# Side-chain changes in an antibody Fv modelled against a Hyalella azteca exoribonuclease-domain protein

Target, the exoribonuclease phosphorolytic domain-containing protein of Hyalella azteca: MEEGNTSVVASVTGPTSGRVSARHHNKCNLEVQFCPCNGQPTIEERDVECIIGECIEEILASHLHPRATILLNIQELQSEHEHQLLTASLNGAVMALMDAGVQMQGLLAAVTCCYTHAGVVIVEPTALELQESKSSLVFVLESDTANVVACYQQGRLSVAEYTAVLNRAIEAAKEVFQFYRSEMLKRYSSHGCIDGQNEADYDYDPL

Starting Fv: VH: QVQLQQPGAELVKPGASVKLSCKASGYTSTRLAIHWVKQRPGHGLEWIGEIRFRYGTINYNEKIQKKATLTADKSSSTAFMQLSSLTSEDSAVYYCARSEGYQPMDVWGAGTTVTVSS VL: DILLTQSPAILSVSPGERVSFSCRASQSIGKELHWYQQRTNGSPRLLIKYANQLVSGIPSRFSGSGSGTDFTLSINSVESEDIANYYCQQQFSGSKTFGSGTKLEIK

Predicted structure:
Amino acid sequence: MEEGNTSVVASVTGPTSGRVSARHHNKCNLEVQFCPCNGQPTIEERDVECIIGECIEEILASHLHPRATILLNIQELQSEHEHQLLTASLNGAVMALMDAGVQMQGLLAAVTCCYTHAGVVIVEPTALELQESKSSLVFVLESDTANVVACYQQGRLSVAEYTAVLNRAIEAAKEVFQFYRSEMLKRYSSHGCIDGQNEADYDYDPL
Amino acid sequence: QVQLQQPGAELVKPGASVKLSCKASGYTSTRLAIHWVKQRPGHGLEWIGEIRFRYGTINYNEKIQKKATLTADKSSSTAFMQLSSLTSEDSAVYYCARSEGYQPMDVWGAGTTVTVSS
Amino acid sequence: DILLTQSPAILSVSPGERVSFSCRASQSIGKELHWYQQRTNGSPRLLIKYANQLVSGIPSRFSGSGSGTDFTLSINSVESEDIANYYCQQQFSGSKTFGSGTKLEIK
């Protein structure tokens, strides 16, 4: 997934029967690993892992794979802004889970937005636009309800300003969900089986 | 810098179809969107729809009868609009315009004049 | 759908006069309104974005104001090259709606 000049590669291993001490007996264990491009640990890499894990837990059908482990690896290739990185990482993770045929209750889309000092909402801003903004936000939206699963915000906004940004984020998320469906249809009809699992597992009906 | 190239005119018969092109040249980004706008002689501007190149998203104006099918060739940065079942009410200038992301339409083509006559 | 009402349909002014164009939205659209100029036999040209931001390359005699439902485009000192139709356009909803336009004439 790419966001401006930010790009990541995401991969999924599992579900597998890997066991460590006391596990969830009736649901899958999700492990998220974020690999920065320079290999140096930062607080931000652990935040990315945590954020992605919490968001994905909301949509996993974990009870269908009891006592199994899903490993989600996210490799940063390059990054210009932390909000672009978070968005690319989350959307890449969702695509990797779909590509692996992991059963999910719905889909998520992350959208980066900013609000300028001139009162303009910019969707999918550049790193410069984010740096110069009054506030920058990442919304994580659910496919069926457009509910906000999470919002990661820098800077302060009034309720009216926040609502304006959210409305644009909802419109942009619809594009991301349409993209997911288009890419799954291409793989299902044009390319045949995806490595690891058959495309038949991608046909999610979130209701 | 960015320019939109449209053919100047198309003459078509009632009931036929026509496919209009709009080629974006110069520096373009993945956030390119191409809009189509109809203007009948002596009338204002009517937004037909857009195609967004990042994900191939297509949005149409829900208020008007659908006559248009939007497609694009991402590799050549070219957008297409096919108009079908043409009548005299479809005789107009059809502009393409680009926007960057969700910004307004800041670059416009010269327009293609479509004339529907028997 | 959001309706944009432009008034008046025609403005006739003398060179050098100040002129204002009105655009009213059927519901609040914040500052998601843009202004275009279209000269006879020409393509539309973006003048003002987000109600009040002058586009690069547009003469400073043009300005915009307003938010919510009432918007104004102004020309401080009209020149002969300003003879054109002026359209407002909303971007608040998914469908992009143009106003009916106001024609500027020079006496």

The site comprised a helical surface including R168, E171, E175 and F179, with neighbouring strand residues V120 to V123 and loop residue E124. Initially, heavy R52, Y55, T57 and Y102 surrounded E175, heavy R31 and R54 paired with other glutamates, and light E32 paired with R168.

All structures and binding effects here were computed, not measured. Numbering runs sequentially along each chain; binder residues are marked heavy or light, and unmarked residues belong to the target. Each step modified the reference, the best design up to that point.

## Step 1

Heavy R31L/Y55M with light S93L greatly worsened predicted affinity. No reliable binding mode emerged. Heavy R31 had bonded to the E124 backbone and paired with E129, while heavy Y55 had rested against E175 and F179; losing that charge and ring may have mattered. Light S93 had only grazed E171.

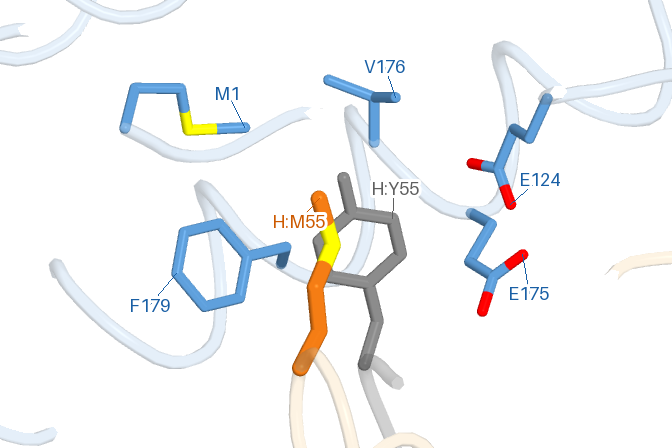
Heavy Y55M near E175 and F179, with the old side chain gray, the new one orange and target residues blue. Dashes in these pictures mark polar contacts in a single prediction; the text goes by what most predictions agree on, which may be fewer bonds.

## Step 2

The computed affinity of heavy T57R with light E32K trailed the reference by far. The complex could not be modelled with confidence. Heavy T57 had hydrogen-bonded to E175, and light K32 replaced the salt-bridge partner of R168 with a like charge, plausibly causing repulsion.

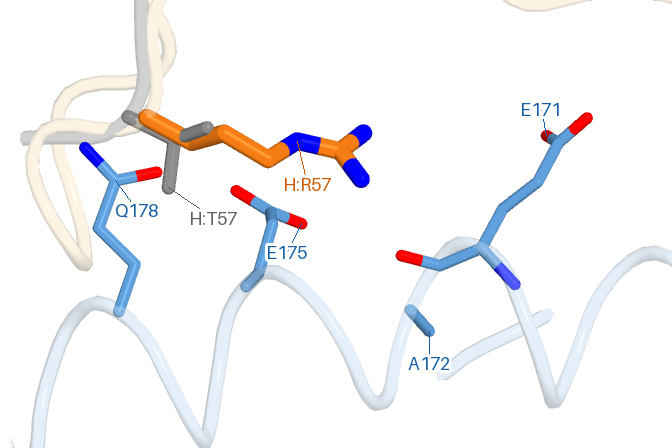
Heavy T57R, laid onto the earlier pose, near E171, E175 and Q178.

## Step 3

Heavy T57F with light Q91D/G94P made predicted binding weaker. Heavy F57 lay across K174, E175 and Q178 but lacked threonine's hydrogen bond. Light D91 kept the backbone bond to R168, and light P94 leaned on E171. The broader contact evidently did not compensate, and no single change could be blamed.

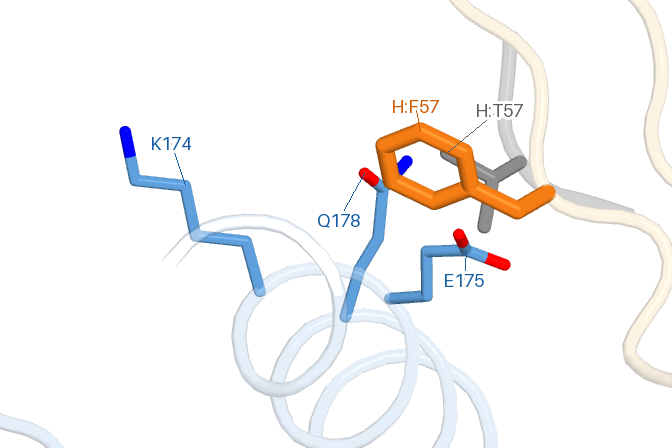
Heavy T57F with K174, E175 and Q178.

## Step 4

The heavy R52L/Y55N/G56F variant probably bound far worse, according to the prediction. Its placement was uncertain. Leucine could not replace the salt bridge from heavy R52 to E175, and asparagine offered less surface than heavy Y55 had presented to F179. Heavy G56 had made no lasting contact.

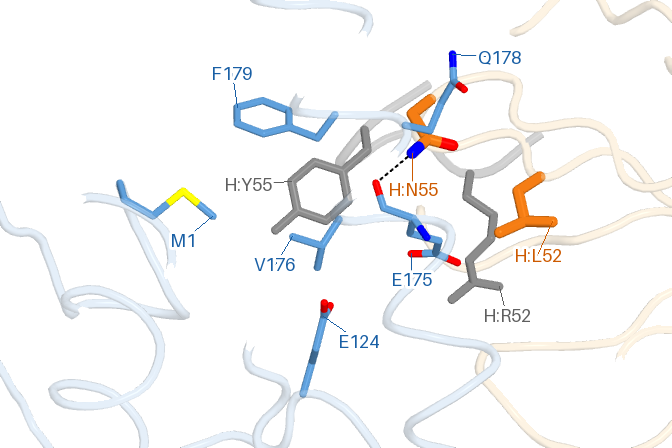
Heavy Y55N and R52L near E175 and F179.

## Step 5

Taken as a whole, heavy G56F/T57Q with light S93I was expected to bind about as tightly as the reference. Heavy Q57 exchanged the E175 hydrogen bond for contact spanning E175 and Q178, suggesting that bond was dispensable. Heavy F56 and light I93 stayed clear of the target. The starting design remained the reference.

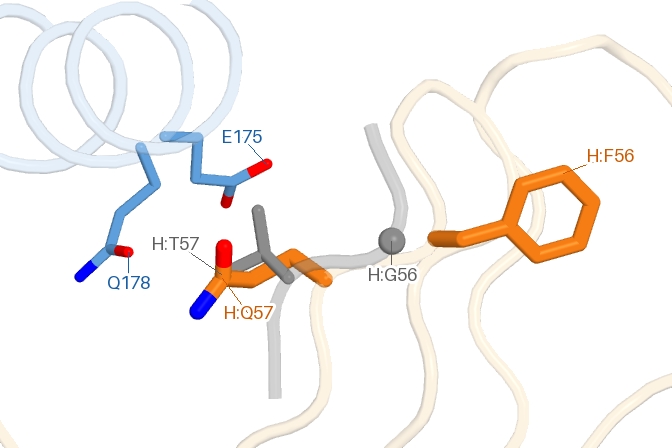
Heavy T57Q and G56F with E175 and Q178.

## Step 6

Heavy G101N with light G94Q improved predicted affinity, and the variant became the reference. Where glycine had made no stable contact, heavy N101 bonded to the V121 and V123 backbone and rested on I122; a small amide is well suited to exposed strand backbone. Light Q94 only brushed K174 and Q178. The pose shifted, bringing heavy T57 and N59 to Q178 and breaking the backbone bond from light Q91 to R168.

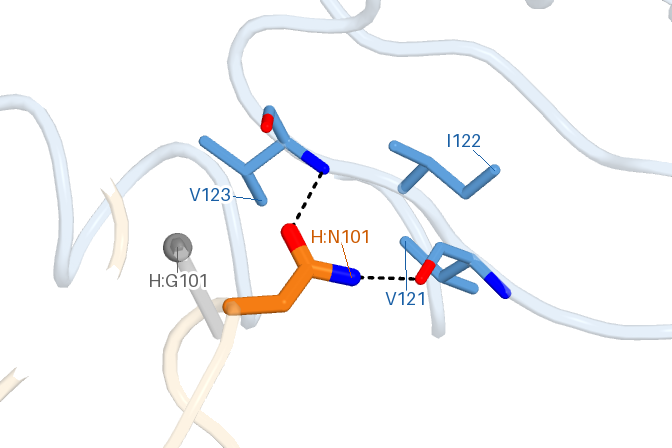
Heavy G101N beside V121, I122 and V123.

## Step 7

The affinity computed for heavy R54F/T57F/N101H fell far below that of the reference. No dependable pose was found. The changes removed the salt bridges from heavy R54 to E3 and E124, the heavy T57 bond to E175 and the strand-binding amide, any of which could have contributed.

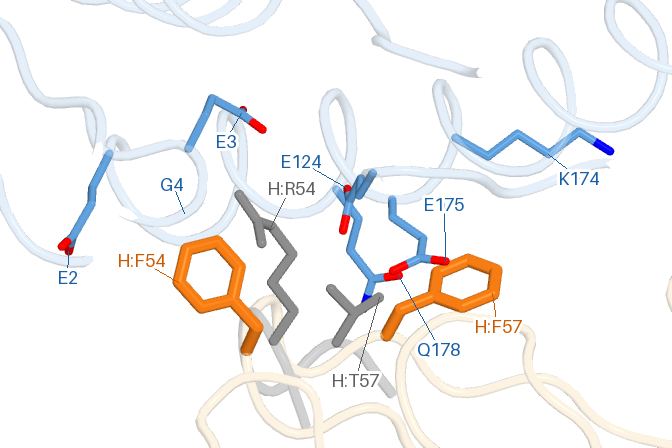
Heavy R54F and T57F near E3, E124, E175 and Q178.

## Step 8

Heavy R54H/N101Y with light E32W made modelled binding much weaker. The binding mode was again unresolved. Rings replaced the charged partners of E3, E124 and R168, and tyrosine may have been too bulky for the place heavy N101 had occupied along the strand.

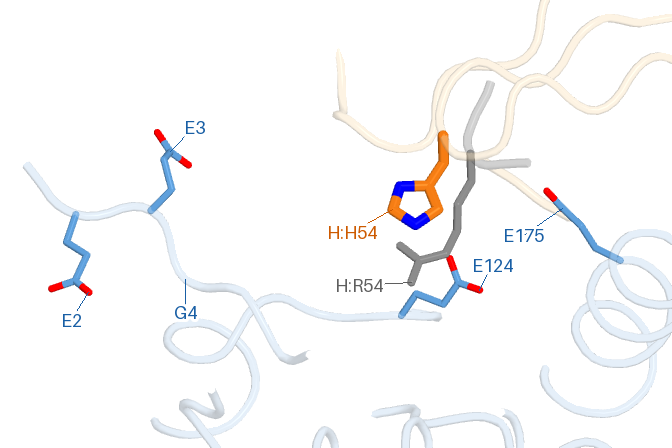
Heavy R54H near E2, E3 and E124.

## Step 9

The heavy R31Y/R54D variant probably bound about equally, in the model, and was not retained. It adopted a different pose. Both arginines' salt bridges disappeared, heavy Y31 merely skimmed E124, and heavy D54 sat near the like-charged E175. These contacts did not explain the even outcome.

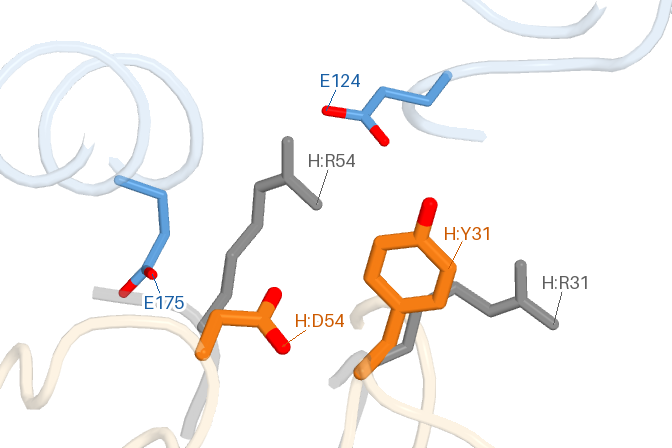
Heavy R54D and R31Y with E124 and E175, the old binder laid onto the new pose.

## Step 10

Taken together, heavy S29D/T57V/S99T was predicted to bind more tightly and was carried forward. Heavy V57, similar to threonine in shape, lost the E175 hydrogen bond but stayed against E175 and Q178, perhaps suiting their aliphatic portions. Heavy N101 gained contact with V123 and lost its V121 bond. Heavy positions 29 and 99 remained away from the target, though indirect effects were possible.

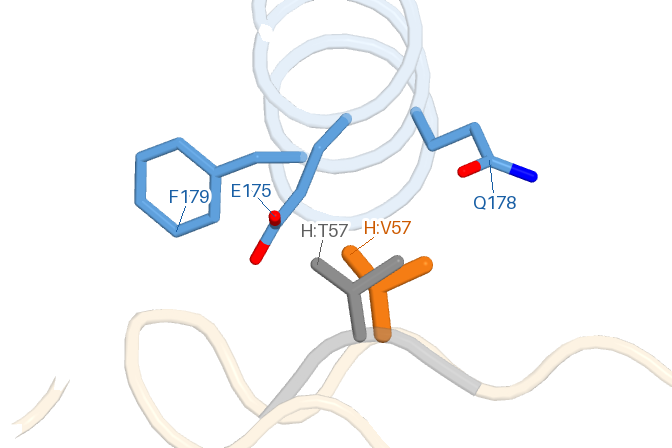
Heavy T57V with E175, Q178 and F179.

## Step 11

Heavy N59S/N101V sharply worsened predicted affinity. The Fv found no well-defined position. Serine may have been too short to reach Q178 as heavy N59 had, and valine's side chain could not reproduce the heavy N101 bond to the V123 backbone.

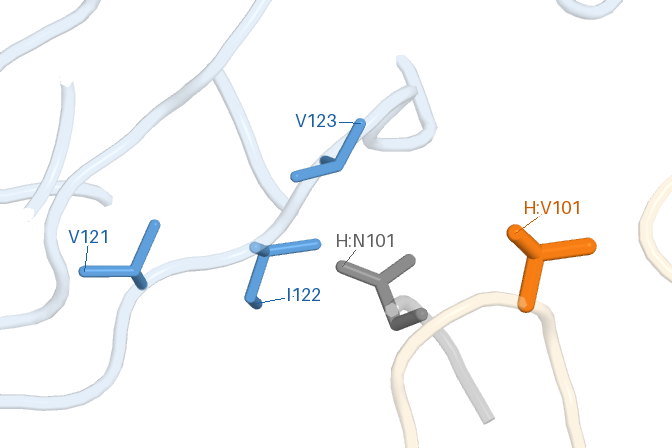
Heavy N101V beside V121, I122 and V123.

## Step 12

The computed affinity of light E32Q/S95P/K96Y exceeded that of the reference, which it replaced. Light Q32 traded the R168 salt bridge for hydrogen bonds to R168 and the G119 backbone, plus contact with A164; unlike glutamate, its amide both donates and accepts. Light Y96 hydrogen-bonded to E171, where lysine had formed a salt bridge, and light P95 made no steady contact.

The pose shifted, bringing heavy Y55 against Q178, heavy V57 against K174 and heavy E50 near the like-charged E171. Heavy R31 lost its E124 backbone bond and E129 pairing, and heavy R54 its E2 bond.

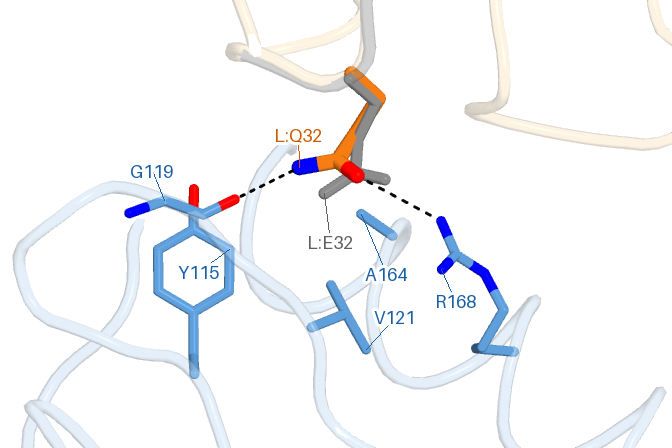
Light E32Q with G119, A164 and R168, the old binder laid onto the new pose.

## Step 13

Heavy R52K with light F92W/S93T made predicted binding far weaker. Heavy K52 kept the E175 salt bridge, and light T93, like serine, scarcely reached N167. Light W92 extended from T163 and A164 to A160 but lost the backbone bond to N167. Light Q32 also left G119 and A164, and heavy Q103 left V121, so the larger ring may have displaced nearby contacts.

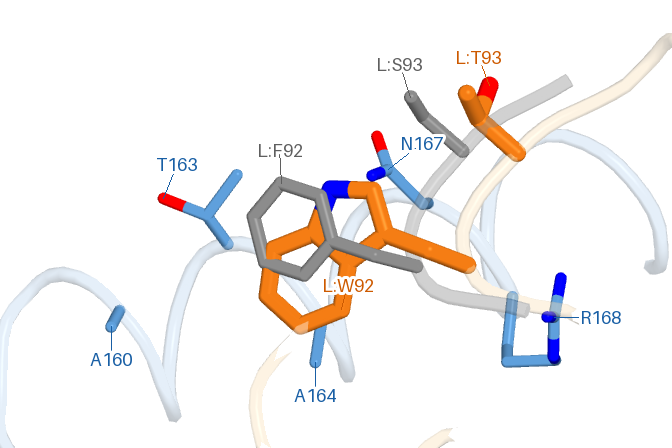
Light F92W and S93T with A160, T163, A164 and N167.

## Step 14

The variant combining heavy V57T with light K31R/Q94P probably bound much worse, by computation. Heavy T57 touched only K174, giving up E175 and Q178. Light R31 gained a bond to the A118 backbone, and light P94 stayed against E171. Heavy N59 bonded to E171, but heavy Y102 and light Y96 lost it, possibly outweighing the gains.

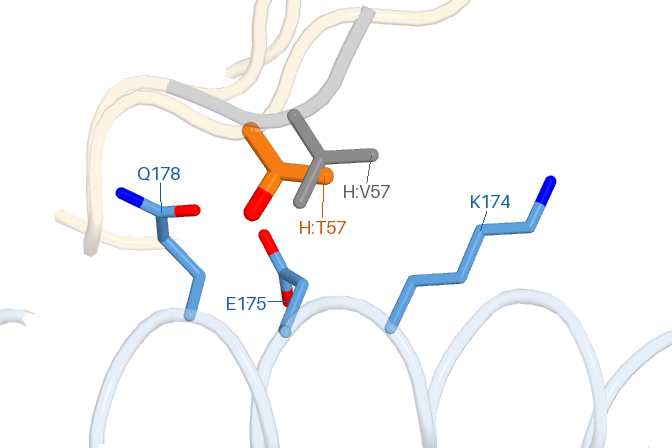
Heavy V57T with K174, E175 and Q178.

## Step 15

Taken as a whole, light F92S/Q94N/Y96H was expected to bind far less tightly. The smaller side chains all lost steady contact: light position 92 with T163, A164 and N167, and light 94 and 96 with E171. The pose shifted, and new contacts from heavy N101 to E124 and heavy Y102 to E175 apparently could not compensate.

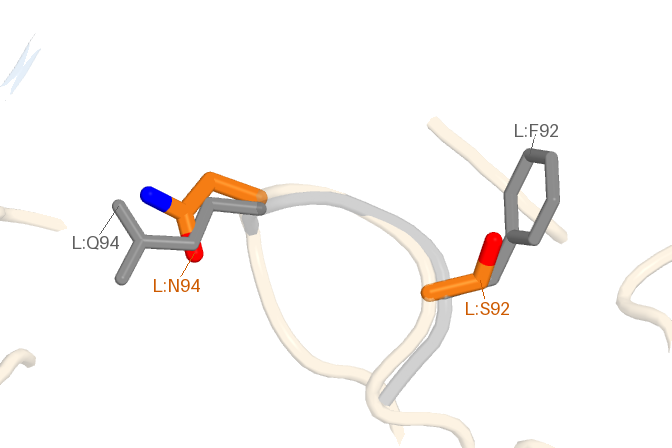
Light F92S and Q94N, the old binder laid onto the new pose, with no target residue close enough to draw.

## Step 16

Heavy R54Y/Y55G with light K31P worsened predicted affinity. Heavy Y54 lost arginine's E124 salt bridge and L207 contact, while glycine removed the ring covering E175, Q178 and F179. Light P31 settled against G119 and heavy R52 engaged E171, but heavy Y102 lost R168, probably adding to the cost.

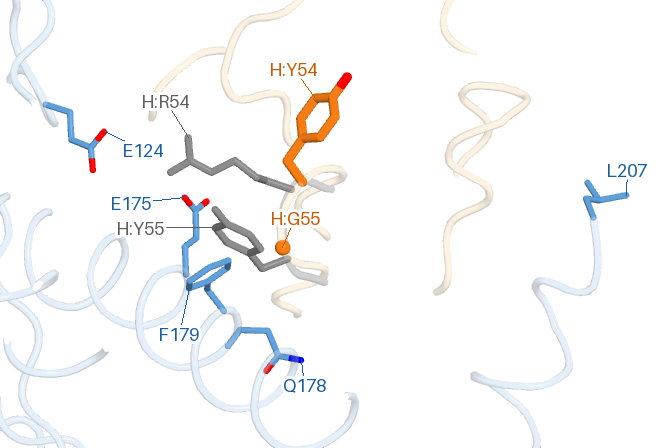
Heavy Y55G and R54Y with E124, E175, Q178, F179 and L207.

## Final design and target preferences

The best design, from step 12, carried heavy S29D/T57V/S99T/G101N and light E32Q/G94Q/S95P/K96Y. It was predicted to bind far better than the start, with a confidently modelled interface.

Final Fv: VH: QVQLQQPGAELVKPGASVKLSCKASGYTDTRLAIHWVKQRPGHGLEWIGEIRFRYGVINYNEKIQKKATLTADKSSSTAFMQLSSLTSEDSAVYYCARTENYQPMDVWGAGTTVTVSS VL: DILLTQSPAILSVSPGERVSFSCRASQSIGKQLHWYQQRTNGSPRLLIKYANQLVSGIPSRFSGSGSGTDFTLSINSVESEDIANYYCQQQFSQPYTFGSGTKLEIK

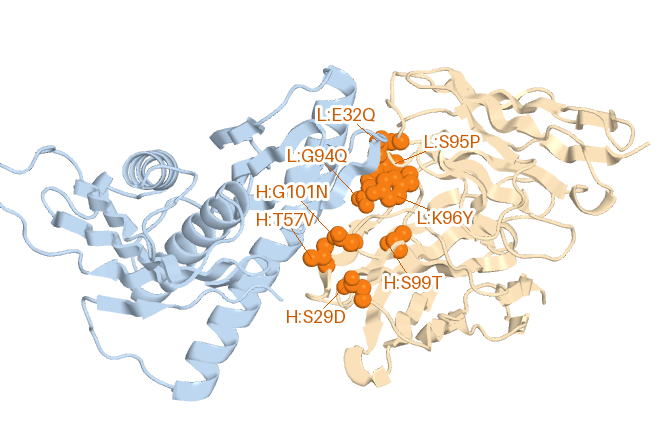
The final complex, with the target pale blue, the binder pale orange and side chains differing from the start as orange spheres.

Because changes came in groups, individual preferences remained inferences. Along the strand, the predictions favored amides able to bond to backbone: heavy N101 at V123, heavy Q103 at V121 and light Q32 at G119, the last also reaching R168. On the helix, they favored a positive charge at heavy 52 opposite E175, compact valine at heavy 57, and aromatic cover from heavy Y55, heavy Y102 and light F92. Light Q94 and Y96 supplied the reach to E171. Heavy R31 and R54 complemented E124, although a different pose did comparably without them.

The predictions disfavored variants with rings or valine at heavy 101, lysine or tryptophan at light 32, phenylalanine at heavy 57, or proline at light 94. Variants that removed the heavy Y55 ring, or enlarged or shrank light F92, also fared worse.